# Mutating a minibinder against a phage DUF669 protein

The surface this binder covered was made of β-strands flanked by short helices and loops, with lysines and arginines scattered among polar and hydrophobic side chains. It belongs to a DUF669 domain-containing protein from an unclassified Caudoviricetes virus. The 81-residue minibinder met it with four strands and a long helix. All structures and binding effects here, however plausible, were computed rather than measured.

Target sequence: MNMDGYSMNNFMTFDKEAAQKAGGGDFVNESGCYVGEIQAKAITAGSGSKGVEFSMKTNEGLSANYINIYFEKANGDRINGGYNHLQSIMGLLQIGQLAMPVDDGQGNYWIKEFCGKQIGLALQKRLYTKSDSSDGYDFQLRAIFDGKTLQTYKEKTNGEPAKKIPMLDETMKDIDERNQGNSQGNYNSQPSGDNFDF

Starting binder: MKLLDIYQVDFEDGSFIEVSVYENPADGTKHYEARGEDGDLYSVTVSSTSASLEAIEEAAEKGREKIEEEKRELEEYAERR

The two are predicted to dock like this:
């Protein structure tokens, strides 16, 4: 409760931020190619692999969370695909180096150079069944692109037109890994906590 | 889902596929993602019921097939446009 003196004369004072939390937020719930503002934090999976967890607020106001890219195994070996994806993000954002992540005192290690930046992410939804038999989903990052030109880093540096993103936007479909059961619902929900990579 | 590990599978032509193995904690089932050298990522279904080297190799082979199929689709899309 906000106690700024309103409690003396009112039972409760409207707090827009709190009201918005009651509904959750609007979330990306379909596969698609989205442009928006990202946040990024350093993470370590339960296996010890190092990675980056992205979230995006799309330009339409939708949130996509738990977009993980892993770049290094616990033993120090490079994970080439994830490493290359992170490098393409840096290239599209014209970032030459990343400083050590910044600890906010709450267990989050922010990669400040990525935070607040505009970029495009092609996200493919993967559906699965949770332990309570409800539907869960996560997003697979298929491609990273320039939000203005729709070019990947490779296309941009090669002087090629945007081809991958228009093709993905036309053809990319949700992946249904619930098909071993009889899931029936379309559910608009946050990515589940069962999707933690710890 | 929980990431268990990431494996690299090499092919005779010198190419490779990276296979990520996830576990659904609800029922212990394993789920596989295949990623090519250019970073393309695909979920794949394997016939093996246990997390084994055979399952990882099958996932890599299926991922490689999906990558080749998508390359053909991209070429066809570009030709139409």
């Amino acid at each position: 409760m906000n106690m700024d003196g309103y409690s003396m004369n009112n039972f409760m004072t409207f707090d827009k931020e709190a009201a918005q939390k009651a509904g959750g937020g609007d979330f990306v719930n379909e596969s698609g190619c989205y442009v928006g503002e990202i946040q990024a934090k350093a993470i370590t999976a339960g296996s010890g692999s190092k990675g980056v967890e992205f979230s995006m607020k799309t330009n339409e106001g939708l949130s996509a969370n738990y977009i993980n890219i892993y770049f290094e195994k616990a033993n120090g070996d490079r994970i080439n695909g994830g490493y290359n994806h992170l490098q393409s993000i840096m290239g599209l954002l014209q970032i030459g180096q990343l400083a050590m992540p910044v600890d906010d005192g709450q267990g989050n290690y922010w990669i400040k150079e990525f935070c607040g930046k505009q970029i495009g992410l092609a996200l493919q939804k993967r559906l699965y069944t949770k332990s309570d038999s409800s539907d869960g989903y996560d997003f697979q990052l298929r491609a990273i692109f320039d939000g203005k030109t729709l070019q990947t880093y490779k296309e941009k540096t090669n002087g090629e037109p945007a081809k991958k993103i228009p093709m993905l936007d036309e053809t990319m479909k949700d992946i249904d890994e619930r098909n071993q059961g009889n899931s029936q619902g379309n559910y608009n929900s946050q990515p589940s906590g069962d999707n933690f990579d710890f | 889902m929980k990431l268990l590990d990431i494996y690299q599978v090499d092919f005779e032509d010198g190419s490779f596929i990276e296979v990520s193995v996830y576990e659904n904690p609800a029922d212990g089932t394993k789920h596989y993602e295949a990623r090519g050298e250019d970073g393309d990522l695909y979920s794949v279904t394997v016939s093996s019921t246990s997390a084994s080297l055979e399952a990882i190799e099958e996932a890599a082979e299926k991922g490689r097939e999906k990558i080749e199929e998508e390359k053909r689709e991209l070429e066809e899309y570009a030709e139409r446009r």

Each design was built on and compared with the baseline, the best binder up to that point.

## D5A, H31Y and R80F

The binder's Asp5 and Arg80 formed salt bridges with target Lys73 and Glu170, and its His31 hydrogen-bonded to target Glu177. With these mutations, predicted binding suffered. The binder shifted, both bridges disappeared, and Tyr31 rested against Glu177 without a hydrogen bond. Losing these polar pairings probably outweighed the packing that remained.

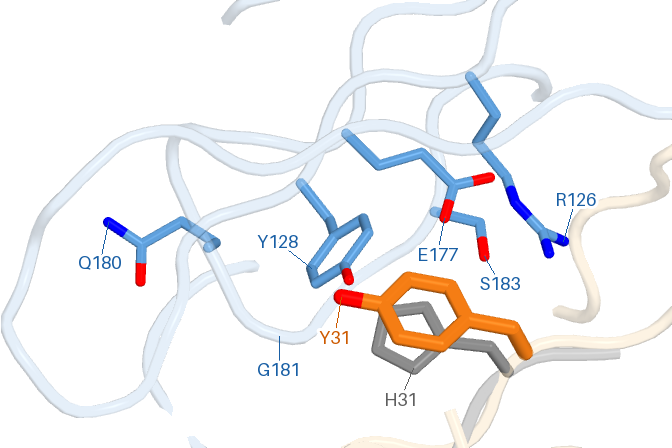
H31Y near target Arg126, Tyr128 and Glu177, with the old side chain gray, the new one orange and target residues blue. Each close-up shows one of several predicted models, with close polar atoms joined by dashes; the text follows the consensus of the predictions, so the two can differ.

## E18K, E70M and Y77N

Binder Glu18 hydrogen-bonded to the target backbone at Asn80 and Gly81. On the binder's helix, Glu70 bridged target Arg142 and Lys164, while Tyr77 lay against target Pro166, Met167 and Glu170. The modelled interaction lost a great deal of strength, and no reliable pose emerged. Methionine cannot pair with two positive charges, though any of the mutations could have contributed.

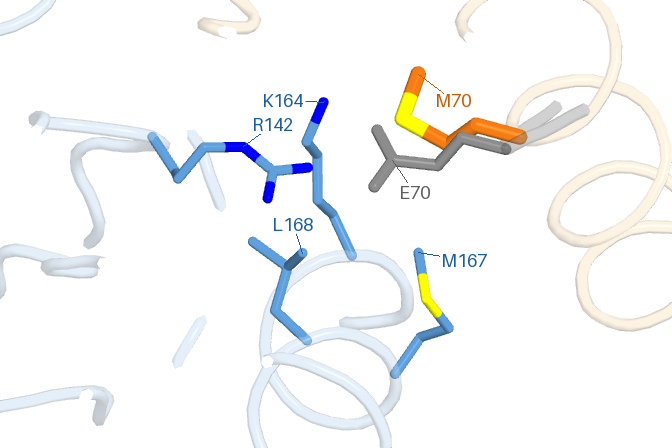
E70M, overlaid on the baseline's pose, near target Arg142, Lys164 and Met167.

## T45G

Thr45, on the binder's fourth strand, had no lasting contact with the target. Glycine here was predicted to make the binder bind better, and it was carried forward. The pose shifted, Gly45 grazed target Glu177, and the binder's Val46 now packed against that glutamate. Removing the branched side chain may have let the strand settle differently.

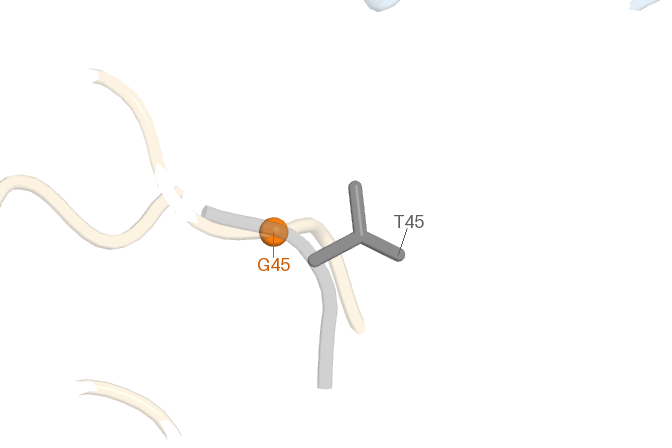
T45G, with no target residue near enough to draw.

## E18N, E33F and S52T

Binder Glu18 held the backbone of target Asn80 and Gly81, Glu33 paired with target Arg126 and Gln140, and Ser52 made no contact. The baseline was predicted to remain the better binder. Asn18 kept the backbone hydrogen bonds, but Phe33 merely leaned on Arg126. The binder moved, gaining backbone bonds at target Gln140 and Leu141 while losing contacts from Tyr128 to Lys130. The missing salt bridge was a plausible cause.

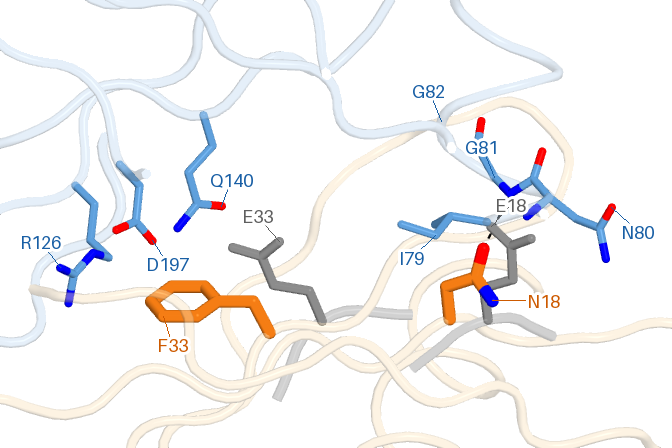
E18N and E33F near target Asn80, Gly81, Arg126 and Gln140.

## F16Y, E33R and L74A

The binder's Phe16 touched target Asn80, its Glu33 bridged target Arg126, and its Leu74 sat against target Lys163 and Met167. With these mutations, computed affinity fell sharply. The complex could not be modelled with confidence. Arg33 would put a positive charge beside Arg126, and Ala74 would offer little packing, so either might have hurt.

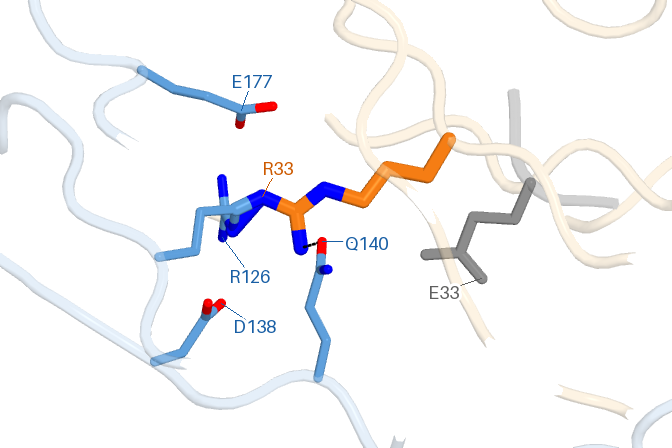
E33R near target Arg126, Asp138 and Gln140.

## F16L, H31R and D40Y

Here the mutations replaced Phe16 on target Asn80, His31 on target Glu177, and Asp40, which bridged target Lys164. The variant was predicted to bind far less strongly than the baseline. Leu16 hardly reached Asn80, and Tyr40 traded the bridge for packing on target Arg142. Arg31 paired with Glu177 but came close to the target's Arg126, a likely source of repulsion. The binder also slid off target residues Tyr128 to Lys130.

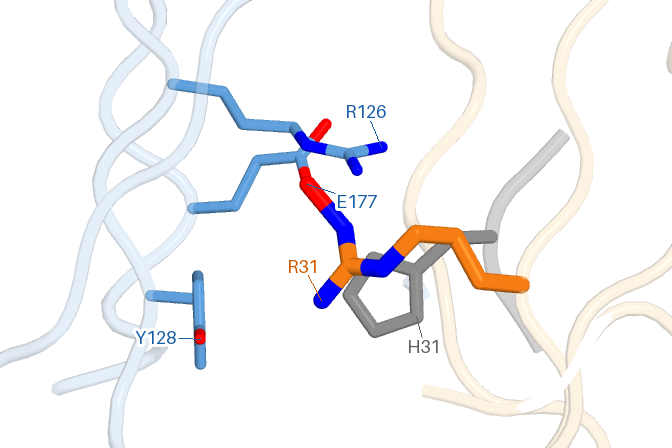
H31R near target Arg126, Tyr128 and Glu177.

## H31M, D40N and E70N

Binder His31 hydrogen-bonded to target Glu177, while Asp40 and Glu70 together answered the target's Arg142 and Lys164. Predicted binding suffered badly, and no convincing pose was found. Asparagine is polar but uncharged, so the basic patch would have lost both acidic partners, which may explain much of the drop.

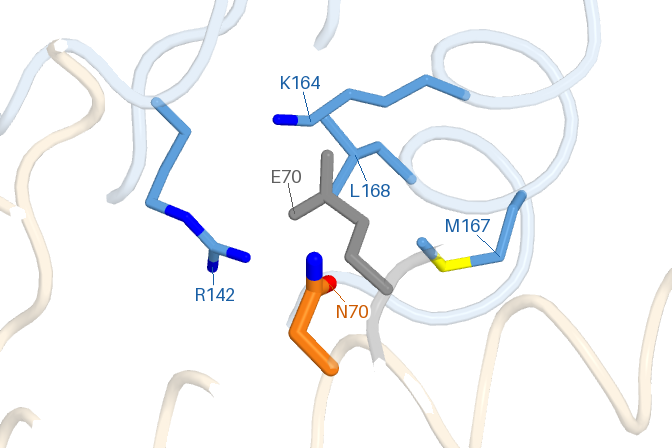
E70N near target Arg142, Lys164 and Met167.

## L53E

Leu53 lay early in the binder's helix, out of contact with the target. The modelled interaction kept about the baseline's strength, and the mutation was not adopted. Glu53 found no partner either, presumably because it was too far from the interface.

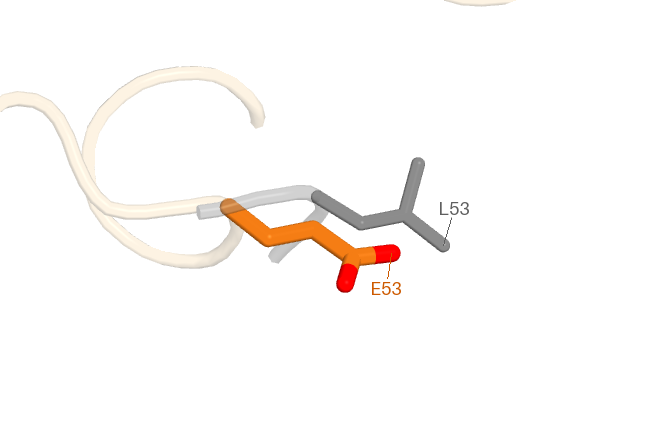
L53E, with no target residue within drawing range.

## M1F, L4E and E33L

The binder's Met1 rested on target Arg126 and Tyr128, Leu4 brushed target Ser47, and Glu33 engaged target Arg126 and Gln140. These mutations were predicted to make binding much worse. No dependable pose remained to inspect, but leucine could supply neither the charge nor the hydrogen bond of Glu33.

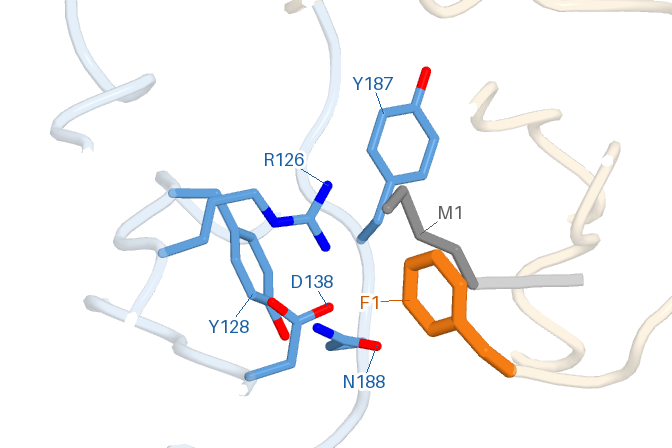
M1F near target Arg126, Tyr128 and Asp138.

## F16W, E18N and S52T

Binder Phe16 and Glu18 both met the target around Asn80, while Ser52 had no partner. This design was predicted to outperform the baseline, and all three mutations were kept. Trp16 covered target Gly81 as well as Asn80, Asn18 preserved the backbone hydrogen bonds, and Thr52 stayed clear. A broad ring may suit the surface that glycine leaves open, although F16W was never tested alone. E18N and S52T had also accompanied E33F, which strengthened the suspicion against that mutation.

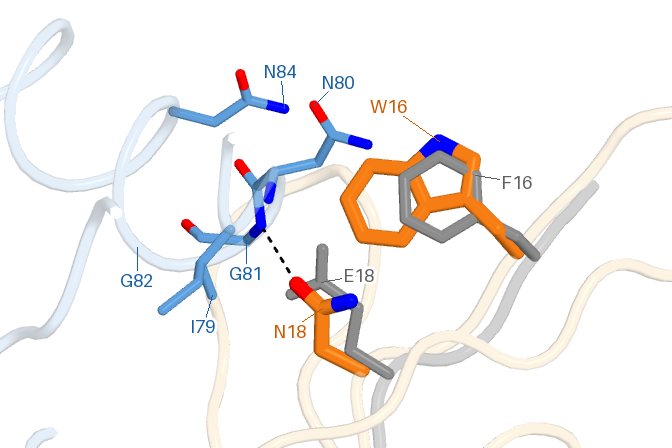
E18N and F16W near target Ile79, Asn80 and Gly81.

## E57L

Glu57, on the binder's helix, did not engage the target. With leucine there, computed affinity was essentially preserved, and the baseline stayed. Leu57 made no contact, so its hydrophobic surface apparently had nothing on the target to cover.

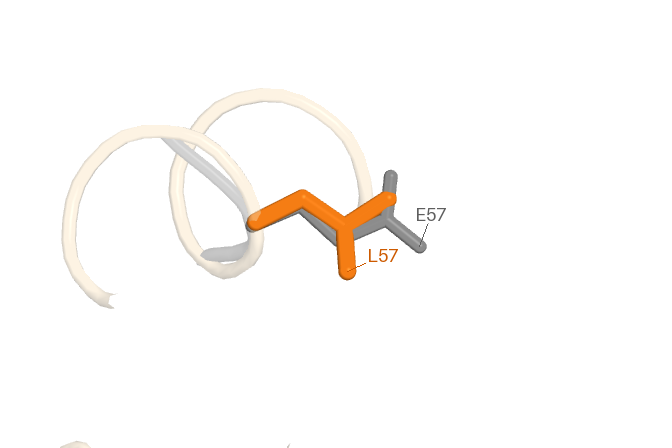
E57L, with no target residue close enough to show.

## K2R

Lys2, on the binder's first strand, had no stable target partner. The variant was predicted to bind about as strongly as the baseline and was set aside. Arg2 kept the charge and stayed unpaired. A salt bridge appeared between binder Asp38 and target Lys154, without evident benefit.

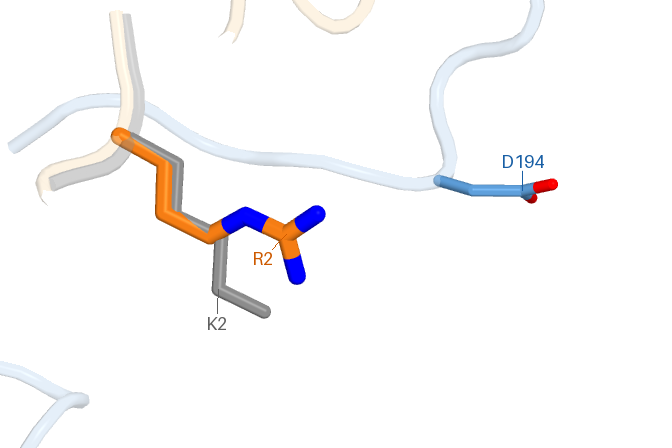
K2R near target Asp194.

## A26S, L74Y and A78E

Binder Ala26 nestled against target Lys130 and Ser131. On the helix, Leu74 touched target Lys163 and Met167, and Ala78 touched Lys163. Predicted binding weakened. Ser26 retained only Ser131, yet Tyr74 kept both partners and Glu78 added a salt bridge to Lys163. The contacts did not clearly explain the decline.

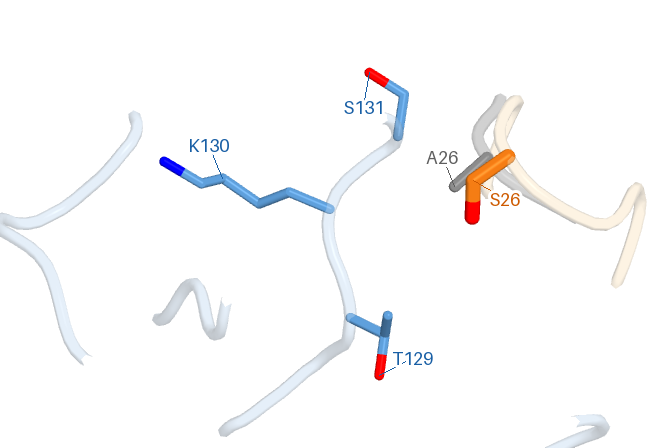
A26S near target Thr129, Lys130 and Ser131.

## M1Q, D5K and E73M

The binder's Met1 lay on target Arg126, its Asp5 bridged target Lys73, and its Glu73 skimmed target Met167 and Thr171. The modelled interaction became far weaker. Met73 packed more fully, but Gln1 barely made contact and Lys5 paired with Asp197 in the target's tail. The binder shifted, losing backbone hydrogen bonds to target Lys73 and Thr129. Reversing the charge opposite Lys73 may have helped dislodge it.

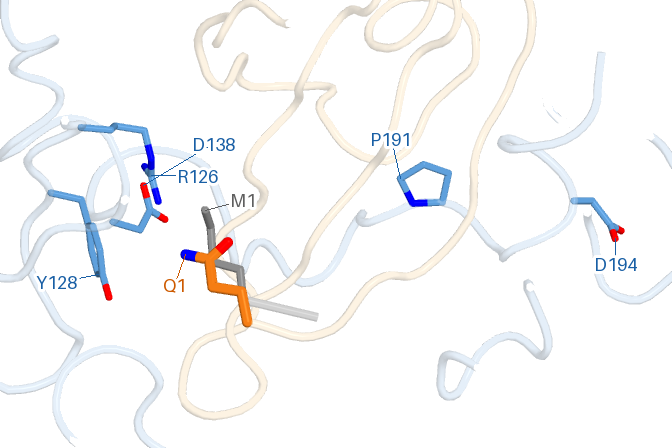
M1Q near target Arg126, Tyr128 and Asp138.

## M1K

This mutation changed only binder Met1, which packed against target Arg126. It was predicted to make the binder bind worse. Lys1 formed a backbone hydrogen bond with target Asp197, and the shifted binder let go of target Thr129, Lys130 and Ser131. Since uncharged glutamine had also made little contact here, lost methionine packing may have mattered alongside any repulsion from Arg126.

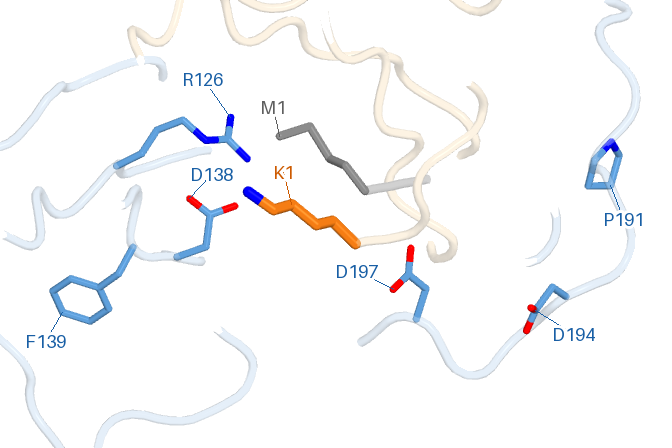
M1K near target Arg126, Asp138 and Asp197.

## L41Q, S47I and I56V

Leu41, on the binder's fourth strand, packed against target Gln140 and hydrogen-bonded through its backbone to target Arg142. Binder Ser47 and Ile56 made no contact. The variant was predicted to beat the baseline, and all three mutations were retained.

Gln41 hydrogen-bonded to Gln140 and, through both side chain and backbone, to the backbone of target Leu141. Binder Asp40 gained contacts with target His85 and Arg142, although Ser43 lost its hydrogen bond to Gln140. An amide can satisfy a strand's exposed polar groups as leucine cannot. Ile47 and Val56 stayed off the target, making L41Q the likeliest contributor, though it was not isolated.

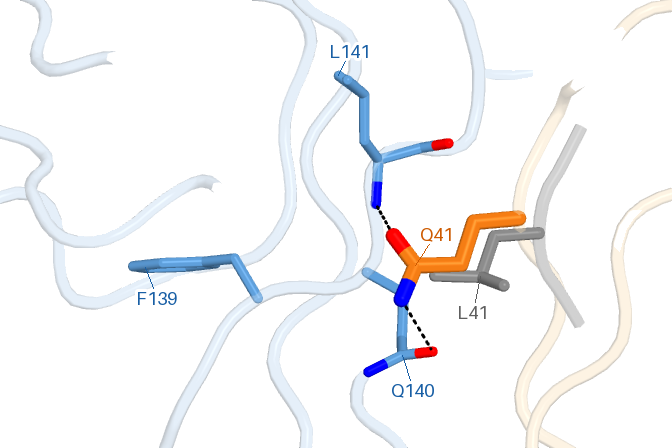
L41Q near target Phe139, Gln140 and Leu141.

## The final design

That last design was the best overall and was predicted to bind far better than the start, with a confidently modelled interface. It carried F16W, E18N, L41Q, T45G, S47I, S52T and I56V.

Final binder: MKLLDIYQVDFEDGSWINVSVYENPADGTKHYEARGEDGDQYSVGVISTSATLEAVEEAAEKGREKIEEEKRELEEYAERR

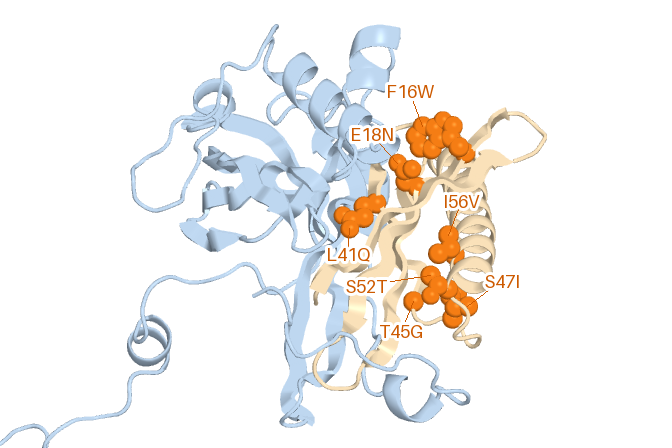
The final complex, with the target pale blue, the binder pale orange and the mutated side chains as orange spheres.

## What this target wants

The predictions favored acids opposite the target's basic residues: binder Asp5 at Lys73, Glu33 at Arg126, and Asp40 and Glu70 at the Arg142 and Lys164 patch. Every design that removed one scored worse in the models, though always alongside other mutations.

They also favored a large aromatic at binder position 16 over target Asn80 and Gly81, hydrogen-bonding side chains at 18 and 31, glutamine at 41 and glycine at 45. The best design kept Met1 and Ala26 against the target's Tyr128 to Ser131 stretch, and Leu74 and Tyr77 against its Met167.

The models argued against positive charge near target Arg126 or Lys73, and against trading salt bridges for hydrophobic contact. Mutations at binder positions 2, 53 and 57, which had no steady target partner, left predicted binding about the same.